The target is a DNA-binding transcriptional regulator of the ArsR family from Actinomadura.

Target sequence, possibly a single domain: MGEPVTSQPMPAEGPVGGAATTPAGEGCEGTPAASLGAGAHEFLKALASEQRQQMLELFAGGMELSVGAVAERLGVGQSNASQQLALLRRGGLLTSRRDGKQVLYRIDSAAIDRSLTELREYLRTCCPPAD

Starting nanobody, numbered sequentially along the chain: EVKLVESGGGLVQPGGSLRLSCAASGSKYIILIMGWYRQTPGKQRDLVADITYSGIPNYGDSVKGRFTISRDNTKNTVYLQMNSLKPEDTAVYYCYGIDSRSNHYWGQGTQVTVSS

Predicted starting complex, target first:
């Protein structure tokens, strides 16, 4: 049943002493323990929308925008814009701050970097890159 | 080095039209936002229009309904169609861009003069 995949060296740099063992190996097998953490999961969900991807473009260059500004720019209702921005914030793509009576959103670069790192580590642990 | 090169400026009568173009060259990264600001002597640069990579435009209040911005991503070029021009539109128009690494770029500017 199923061929095992040989154990692959992690992306370690340089030649290391060779394994003197048989060609036995391991593959990336589906296991519940390899599921994403909640943060990376929310990141993927937030990013998986064309509308939210278009919305993210508005924040280029460190732009801070209110819900109303986003709604106007995209030609959508304020309730829709608010919901989409909340999804992006929950997913760690945006952060917000209060400015007087309004809330301003901006890209959360640090949270994005953490999510990308988590995803990379998850994928490399489950399915290591080929040599 | 990234260069933004404007063209299409000039002299036009009130009520006339001009089409500005700005081509970006030398960029290693996607230019997410492209557009124009304008400046008259002694004043700050004001946003005229900009447009996202996916095509979502934004306009300054004084040009809404008269100007149309568009872009061609295969040519890294942004266009500004200026209709119903007024003497108060007279200014140097600067192309502007922001790439995916948050670098900001400006063109050399092109003069637009609206005068009878």
């Amino acid at each position: 049943m199923g061929e095992p995949v040989t154990s692959q060296p992690m992306p370690a740099e340089g030649p290391v002493g060779g394994a003197a063992t048989t060609p036995a190996g391991e593959g990336c097998e589906g296991t519940p323990a390899a599921s994403l953490g909640a943060g990376a999961h929310e990141f993927l969900k937030a990013l998986a929308s064309e509308q939210r991807q278009q919305m993210l473009e508005l924040f280029a260059g460190g732009m801070e925008l209110s819900v109303g500004a986003v709604a106007e720019r995209l030609g959508v209702g304020q309730s829709n814009a608010s919901q989409q921005l909340a999804l992006l914030r929950r997913g760690g793509l945006l952060t917000s701050r209060r400015d007087g009576k309004q809330v301003l959103y901006r890209i959360d670069s640090a949270a994005i970097d953490r999510s990308l790192t988590e995803l990379r580590e998850y994928l490399r642990t489950c399915c290591p890159p080929a040599d | 080095e990234v260069k933004l090169v404007e063209s299409g400026g000039g002299l036009v009568q009130p009520g006339g039209s001009l089409r500005l173009s700005c081509a970006a060259s030398g960029s290693k990264y996607i230019i997410l936002i492209m557009g124009w600001y304008r400046q008259t002597p002694g004043k700050q640069r004001d946003l005229v229009a900009d447009i996202t990579y996916s095509g979502i435009p934004n306009y300054g209040d004084s040009v809404k309904g008269r100007f149309t911005i568009s872009r061609d991503n295969t040519k890294n070029t942004v266009y500004l169609q200026m209709n119903s021009l007024k003497p108060e539109d007279t200014a140097v128009y600067y192309c502007y861009g922001i790439d995916s690494r948050s670098n900001h770029y400006w063109g050399q500017g092109t003069q637009v003069t609206v005068s009878s």

Every structure and binding effect described here is computed, not measured.

Q: Binder Asn58, in CDR2, rests against target Arg73. Could N58G tighten the predicted hold?

A: Yes, a tighter hold. Glycine only grazes Arg73, and binder Ile98 leaves target Ala60. Contacts do not explain the gain, though glycine may let the loop settle more easily. This mutant becomes the template, the best design so far, on which new mutants are built.

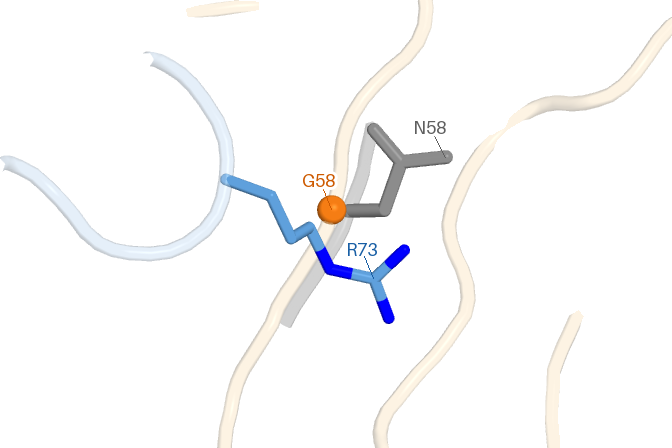
N58G beside target Arg73, with the old side chain gray, the new one orange and target residues blue. In every panel, a dashed line is a polar contact in that particular model; a bond that most other predictions lack is treated as absent in the text.

Q: In CDR2, Tyr53 grazes target Glu57, while Ile56 lies against target Gln54, Arg73 and Leu74, with a backbone hydrogen bond to Arg73. Will Y53R/I56L strengthen modelled engagement?

A: Yes, it is stronger. Arg53 forms a salt bridge with Glu57, and Leu56 keeps the backbone bond while trading packing against Arg73 for target Leu58. Binder Thr52 also reaches Leu58, and Ile98 regains Ala60. Charge pairing or a better hydrophobic fit could be responsible. Both replacements join the template.

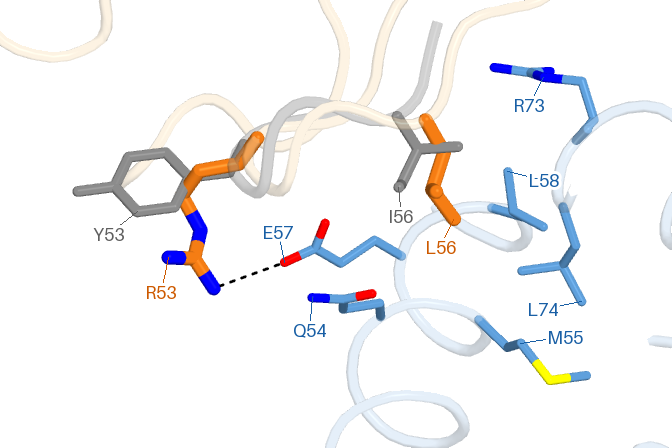
Y53R/I56L with target Gln54, Glu57, Leu58, Arg73 and Leu74.

Q: Ile51 in CDR2 brushes target Arg73, and Ile98 in CDR3 covers target Ala60. Up, down or flat: predicted binding after I51F/I98A?

A: Far down, with no reliable docking. Alanine may uncover the Ala60 loop, or the phenyl ring may crowd CDR2. The template stays.

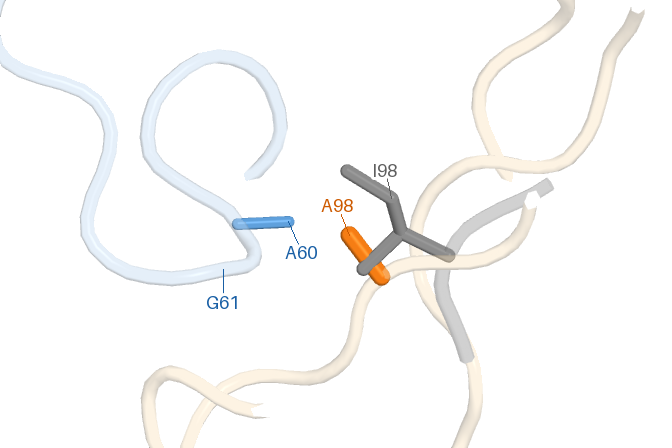
I98A near target Ala60 and Gly61.

Q: Leu32 in CDR1 touches target Ala60, and Pro57 in CDR2 has a backbone hydrogen bond to target Arg73. Could L32V/P57N give a tighter computed hold?

A: Yes, tighter. Val32 meets both Ala60 and target Glu57, and binder His104 now lies against target Gly61 and hydrogen-bonds to its backbone. Asn57 only skims target Glu72 and Arg73, and the backbone bonds from binder positions 56 and 57 disappear. A smaller side chain or a freer loop may improve the seating. Both replacements enter the template.

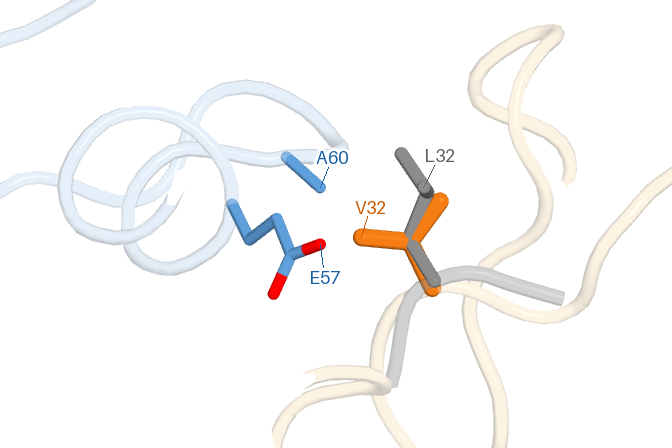
L32V with target Glu57 and Ala60.

Q: Ser54 in CDR2 touches target Gln54 and makes side-chain and backbone hydrogen bonds with target Glu57. Ser102 in CDR3 grazes target Gly61. Will S54N/S102G let the binder engage more strongly in the model?

A: No, far less strongly. Asn54 still touches Gln54 and bonds to Glu57, but the backbone bond goes, as does binder Thr52's bond to Glu57. Gly102 remains marginal, so suspicion falls on asparagine. Neither is kept.

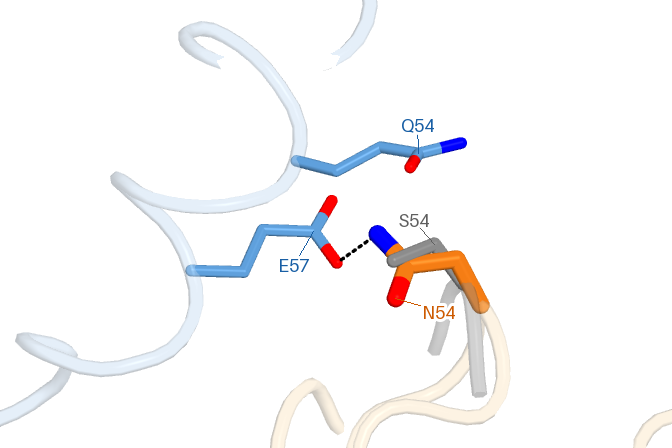
S54N with target Gln54 and Glu57.

Q: Lys28 in CDR1 has no lasting target contact, while Ser54 bonds to target Glu57. Does predicted binding go up, down or stay flat after K28L/S54N?

A: Down. Leu28 makes no lasting contact either, and the same bonds to Glu57 vanish. Binder Leu56 gains contact with target Arg73, and binder Tyr59 a backbone hydrogen bond to target Glu72, apparently too little to compensate. The template stands.

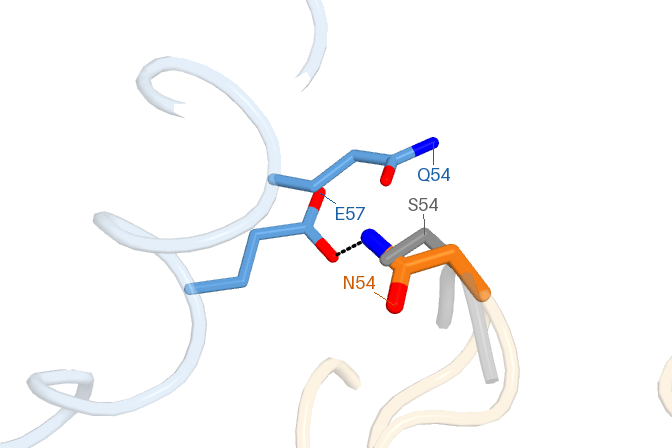
S54N, from the K28L/S54N mutant, beside target Gln54 and Glu57.

Q: Could S54N alone, replacing that serine at target Glu57, tighten the expected hold?

A: No, the hold is far looser, and the mutant is dropped. Again the backbone bond and Thr52's bond are lost, so this replacement suffices for the damage. Serine's short hydroxyl side chain probably lets both binder residues gather around the carboxylate, where a longer amide does not fit.

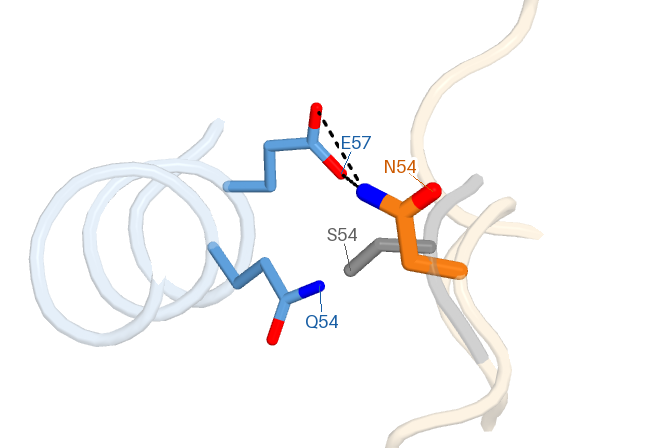
The single replacement S54N with target Gln54 and Glu57.

Q: Binder Asn57 skims target Glu72 and Arg73, and His104 in CDR3 touches target Gly61 and bonds to its backbone. Will N57L/H104F strengthen predicted engagement?

A: No, it weakens. Phe104 still touches Gly61, but its ring cannot hydrogen-bond, and binder Ile98 loses Gly61. Leu57 hardly reaches Arg73. The missing bond is a plausible, unisolated cause. Neither is retained.

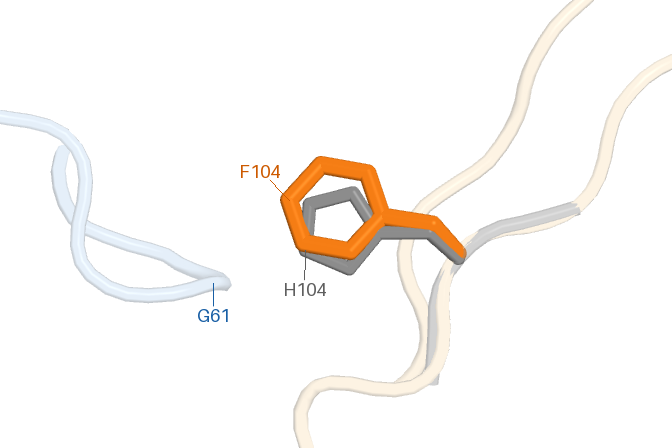
H104F at target Gly61, with the old binder laid onto the new pose.

Q: Binder Arg53 now only brushes target Glu57, while Leu56 nestles against target Gln54, Leu58 and Leu74. Up, down or flat: computed binding after R53L/L56R?

A: Steeply down, with no dependable pose. Arg56 would bring charge to a largely hydrophobic patch, and Leu53 removes a positive charge near Glu57. Either could matter, and the template stays.

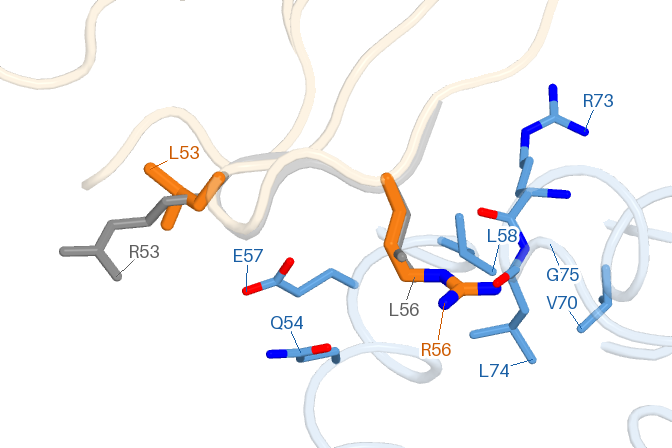
R53L/L56R laid onto the template's pose, near target Gln54, Glu57, Leu58 and Leu74.

Q: In CDR2, Asp50 forms a salt bridge with target Arg73, and Thr52 bonds to target Glu57 and touches target Leu58. Could D50Y/T52N tighten the modelled hold?

A: No, it is much looser, and no trustworthy complex emerges. Tyrosine cannot supply the negative charge, and asparagine lacks threonine's hydroxyl and methyl, so two anchors are probably disturbed together. Both are discarded.

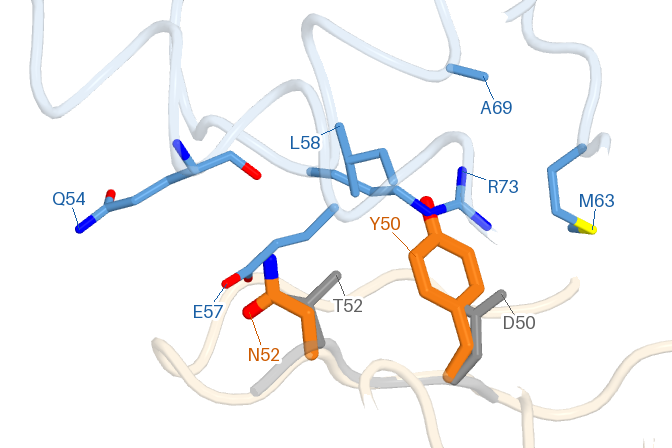
D50Y/T52N laid onto the template's pose, near target Glu57, Leu58 and Arg73.

Q: Binder Leu56 sits against target Gln54, Leu58 and Leu74, and Asn57 skims target Glu72 and Arg73. Will L56Y/N57D make predicted engagement stronger?

A: No, far weaker. Tyr56 hydrogen-bonds to Gln54 and keeps Leu74, and both new residues make backbone bonds to Arg73. However, Tyr56 misses Leu58, and binder His104 no longer rests against target Gly61. New polar bonds seem a poor trade for that packing. The template is unchanged.

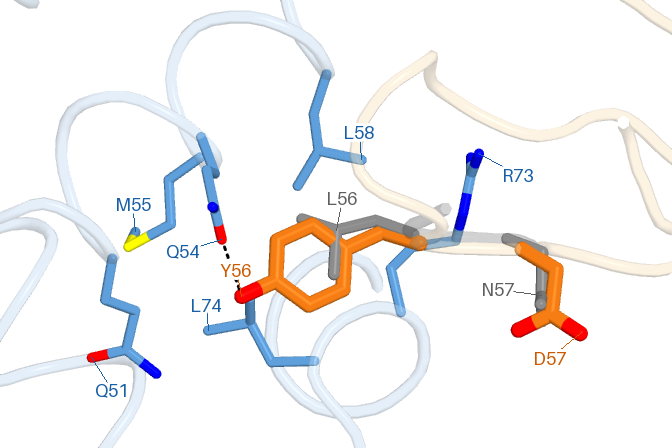
L56Y/N57D with target Gln54, Leu58, Arg73 and Leu74.

Q: With binder Leu56 reaching target Gln54, Leu58 and Leu74, is expected binding up, down or flat after L56V?

A: Sharply down. Valine touches those residues and target Arg73, but the pose shifts and binder Thr52 loses Leu58. The shorter side chain may reach the patch only by pulling the binder out of position. Leucine stays.

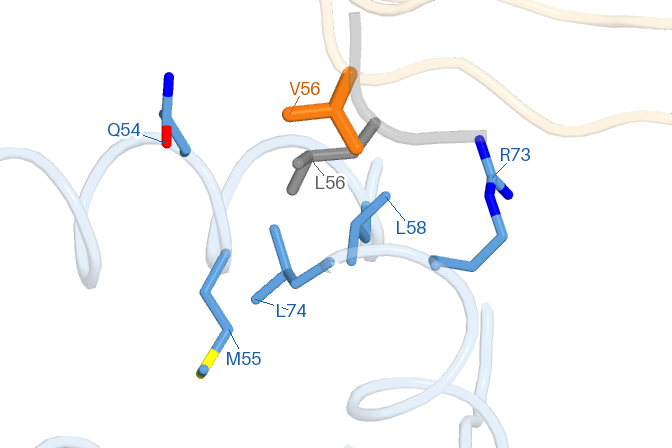
L56V with target Gln54, Leu58, Arg73 and Leu74.

Q: Ile33 in CDR1 contacts target Ala60, and binder Ser54 bonds to target Glu57. Could I33V/S54D give a tighter predicted hold?

A: No, a far looser one, without a credible pose. Aspartate would probably repel Glu57, and valine may fall short of Ala60. Neither is adopted.

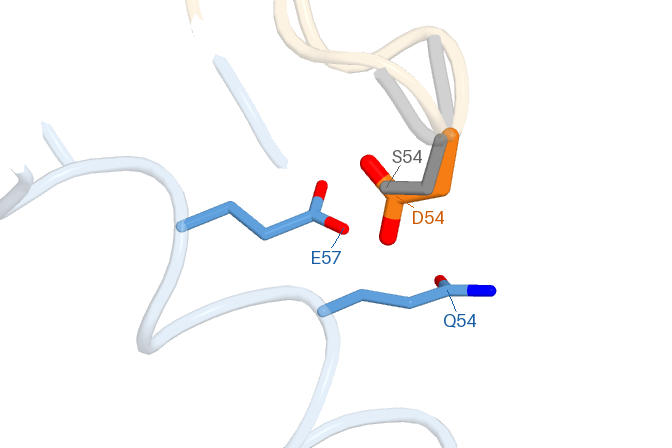
S54D laid onto the template's pose, beside target Gln54 and Glu57.

Q: Binder Asn57 grazes target Glu72 and Arg73, and Gly58 grazes Arg73. Will N57P/G58Y strengthen computed engagement?

A: No, it weakens greatly. Tyr58 lies against both and bonds to Glu72, Pro57 stays marginal, and binder Ser102 meets target Gly61. But binder Ser54 and Leu56 lose target Gln54, and Thr52 loses target Leu58. Added bulk or stiffness may lever CDR2 off that helix. The template stands.

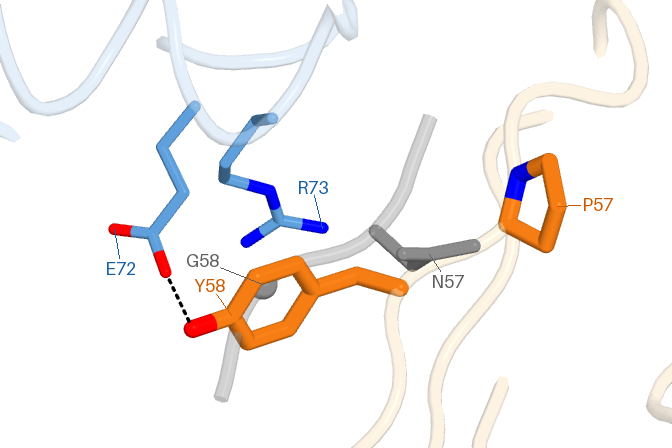
N57P/G58Y with target Glu72 and Arg73.

Q: Up, down or flat: modelled binding after L56Q, replacing the leucine that contacts target Gln54, Leu58 and Leu74?

A: Far down, with no reliable placement. Glutamine is similar in size, so its polar amide is probably what suits the target leucines poorly. It is not kept.

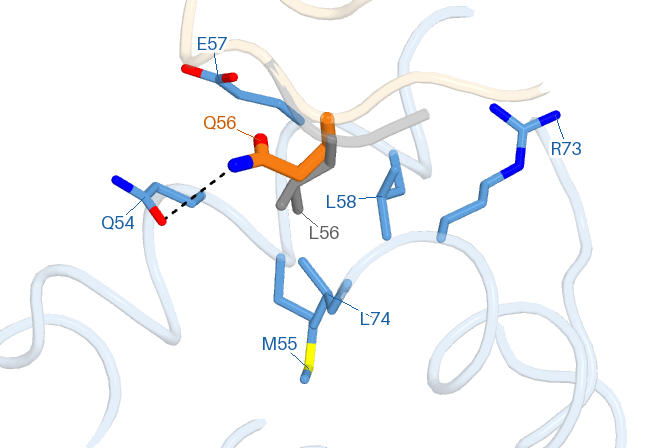
L56Q with target Gln54, Leu58 and Leu74.

Q: Tyr59 in CDR2 has no persistent target contact. Could Y59W tighten the predicted hold?

A: No, it loosens. Tryptophan has no persistent contact either, so the interface offers no explanation. Tyrosine stays.

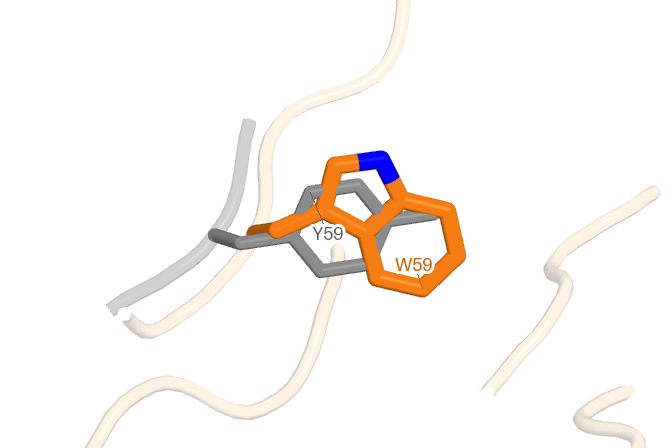
Y59W, with no target residue close enough to be drawn.

Q: Will L56R alone, replacing the leucine beside target Gln54, Leu58 and Leu74, strengthen expected engagement?

A: No, it is far weaker, with no convincing pose. Arginine is damaging even without R53L, probably because it puts a long, charged side chain against hydrophobic residues near the positive target Arg73. The template stays.

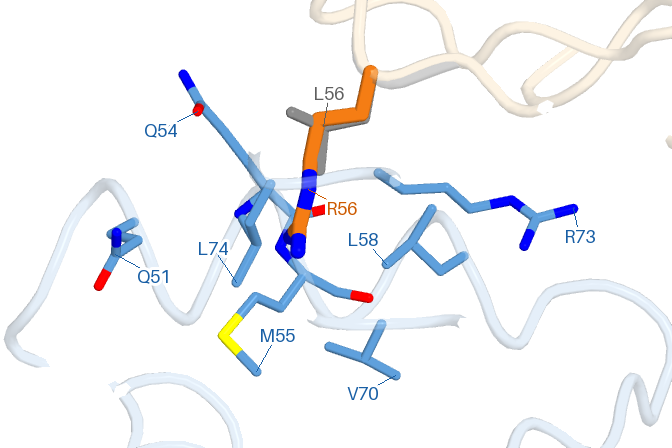
L56R laid onto the template's pose, near target Gln54, Leu58, Arg73 and Leu74.

Q: Binder Ile33 contacts target Ala60, and Asn57 skims target Glu72 and Arg73. Up, down or flat: predicted binding after I33L/N57E?

A: Down. Leu33 loses steady contact, and binder Glu57 only brushes Arg73, forming no salt bridge. Isoleucine's branching may suit Ala60 better, though the effects are not separated. Neither is kept.

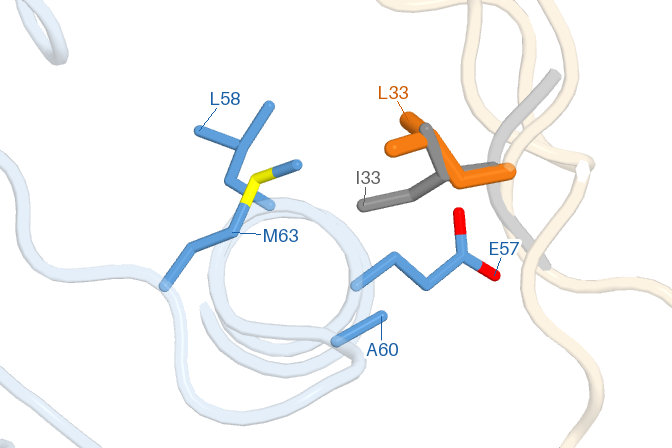
I33L near target Glu57, Leu58, Ala60 and Met63.

The best design overall carries L32V/Y53R/I56L/P57N/N58G. It is predicted to bind far better than the starting nanobody, with moderate confidence in its interface.

Final sequence: EVKLVESGGGLVQPGGSLRLSCAASGSKYIIVIMGWYRQTPGKQRDLVADITRSGLNGYGDSVKGRFTISRDNTKNTVYLQMNSLKPEDTAVYYCYGIDSRSNHYWGQGTQVTVSS

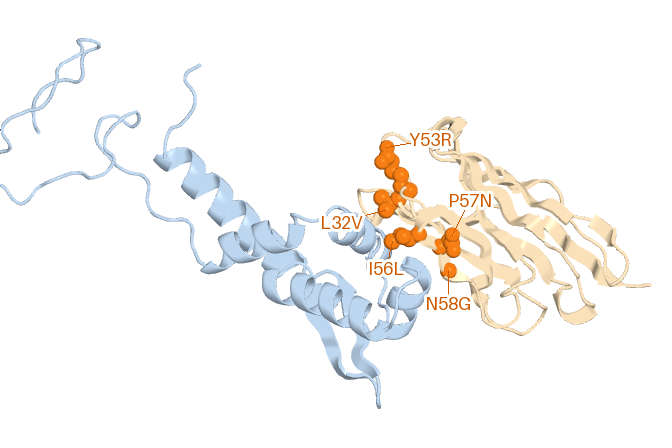
The whole final complex, with the target pale blue, the binder pale orange and side chains that differ from the start as orange spheres.

The predictions favor an interface centered on CDR2. The clearest preferences are leucine at binder position 56, against target Leu58 and Leu74, and serine at 54, which joins Thr52 in hydrogen-bonding to target Glu57. In the final model, binder Asp50 pairs with target Arg73, and framework Lys64 with target Glu72. Aliphatic binder residues Val32, Ile33 and Ile98 cover the target's Ala60 loop, where binder His104 bonds to the Gly61 backbone, although none of these is tested alone. Glycine is favored over asparagine at binder position 58.

The predictions disfavor shorter, polar or charged side chains at binder position 56, asparagine at 54 and tryptophan at 59. Paired replacements also caution against an acid at 54, an aromatic ring at 56 or 58, and giving up the charge at 50 or the hydrogen bond at 104. Extra bonds toward target Glu72 and Arg73 do not appear to repay lost contact with target Gln54, Glu57 and Leu58.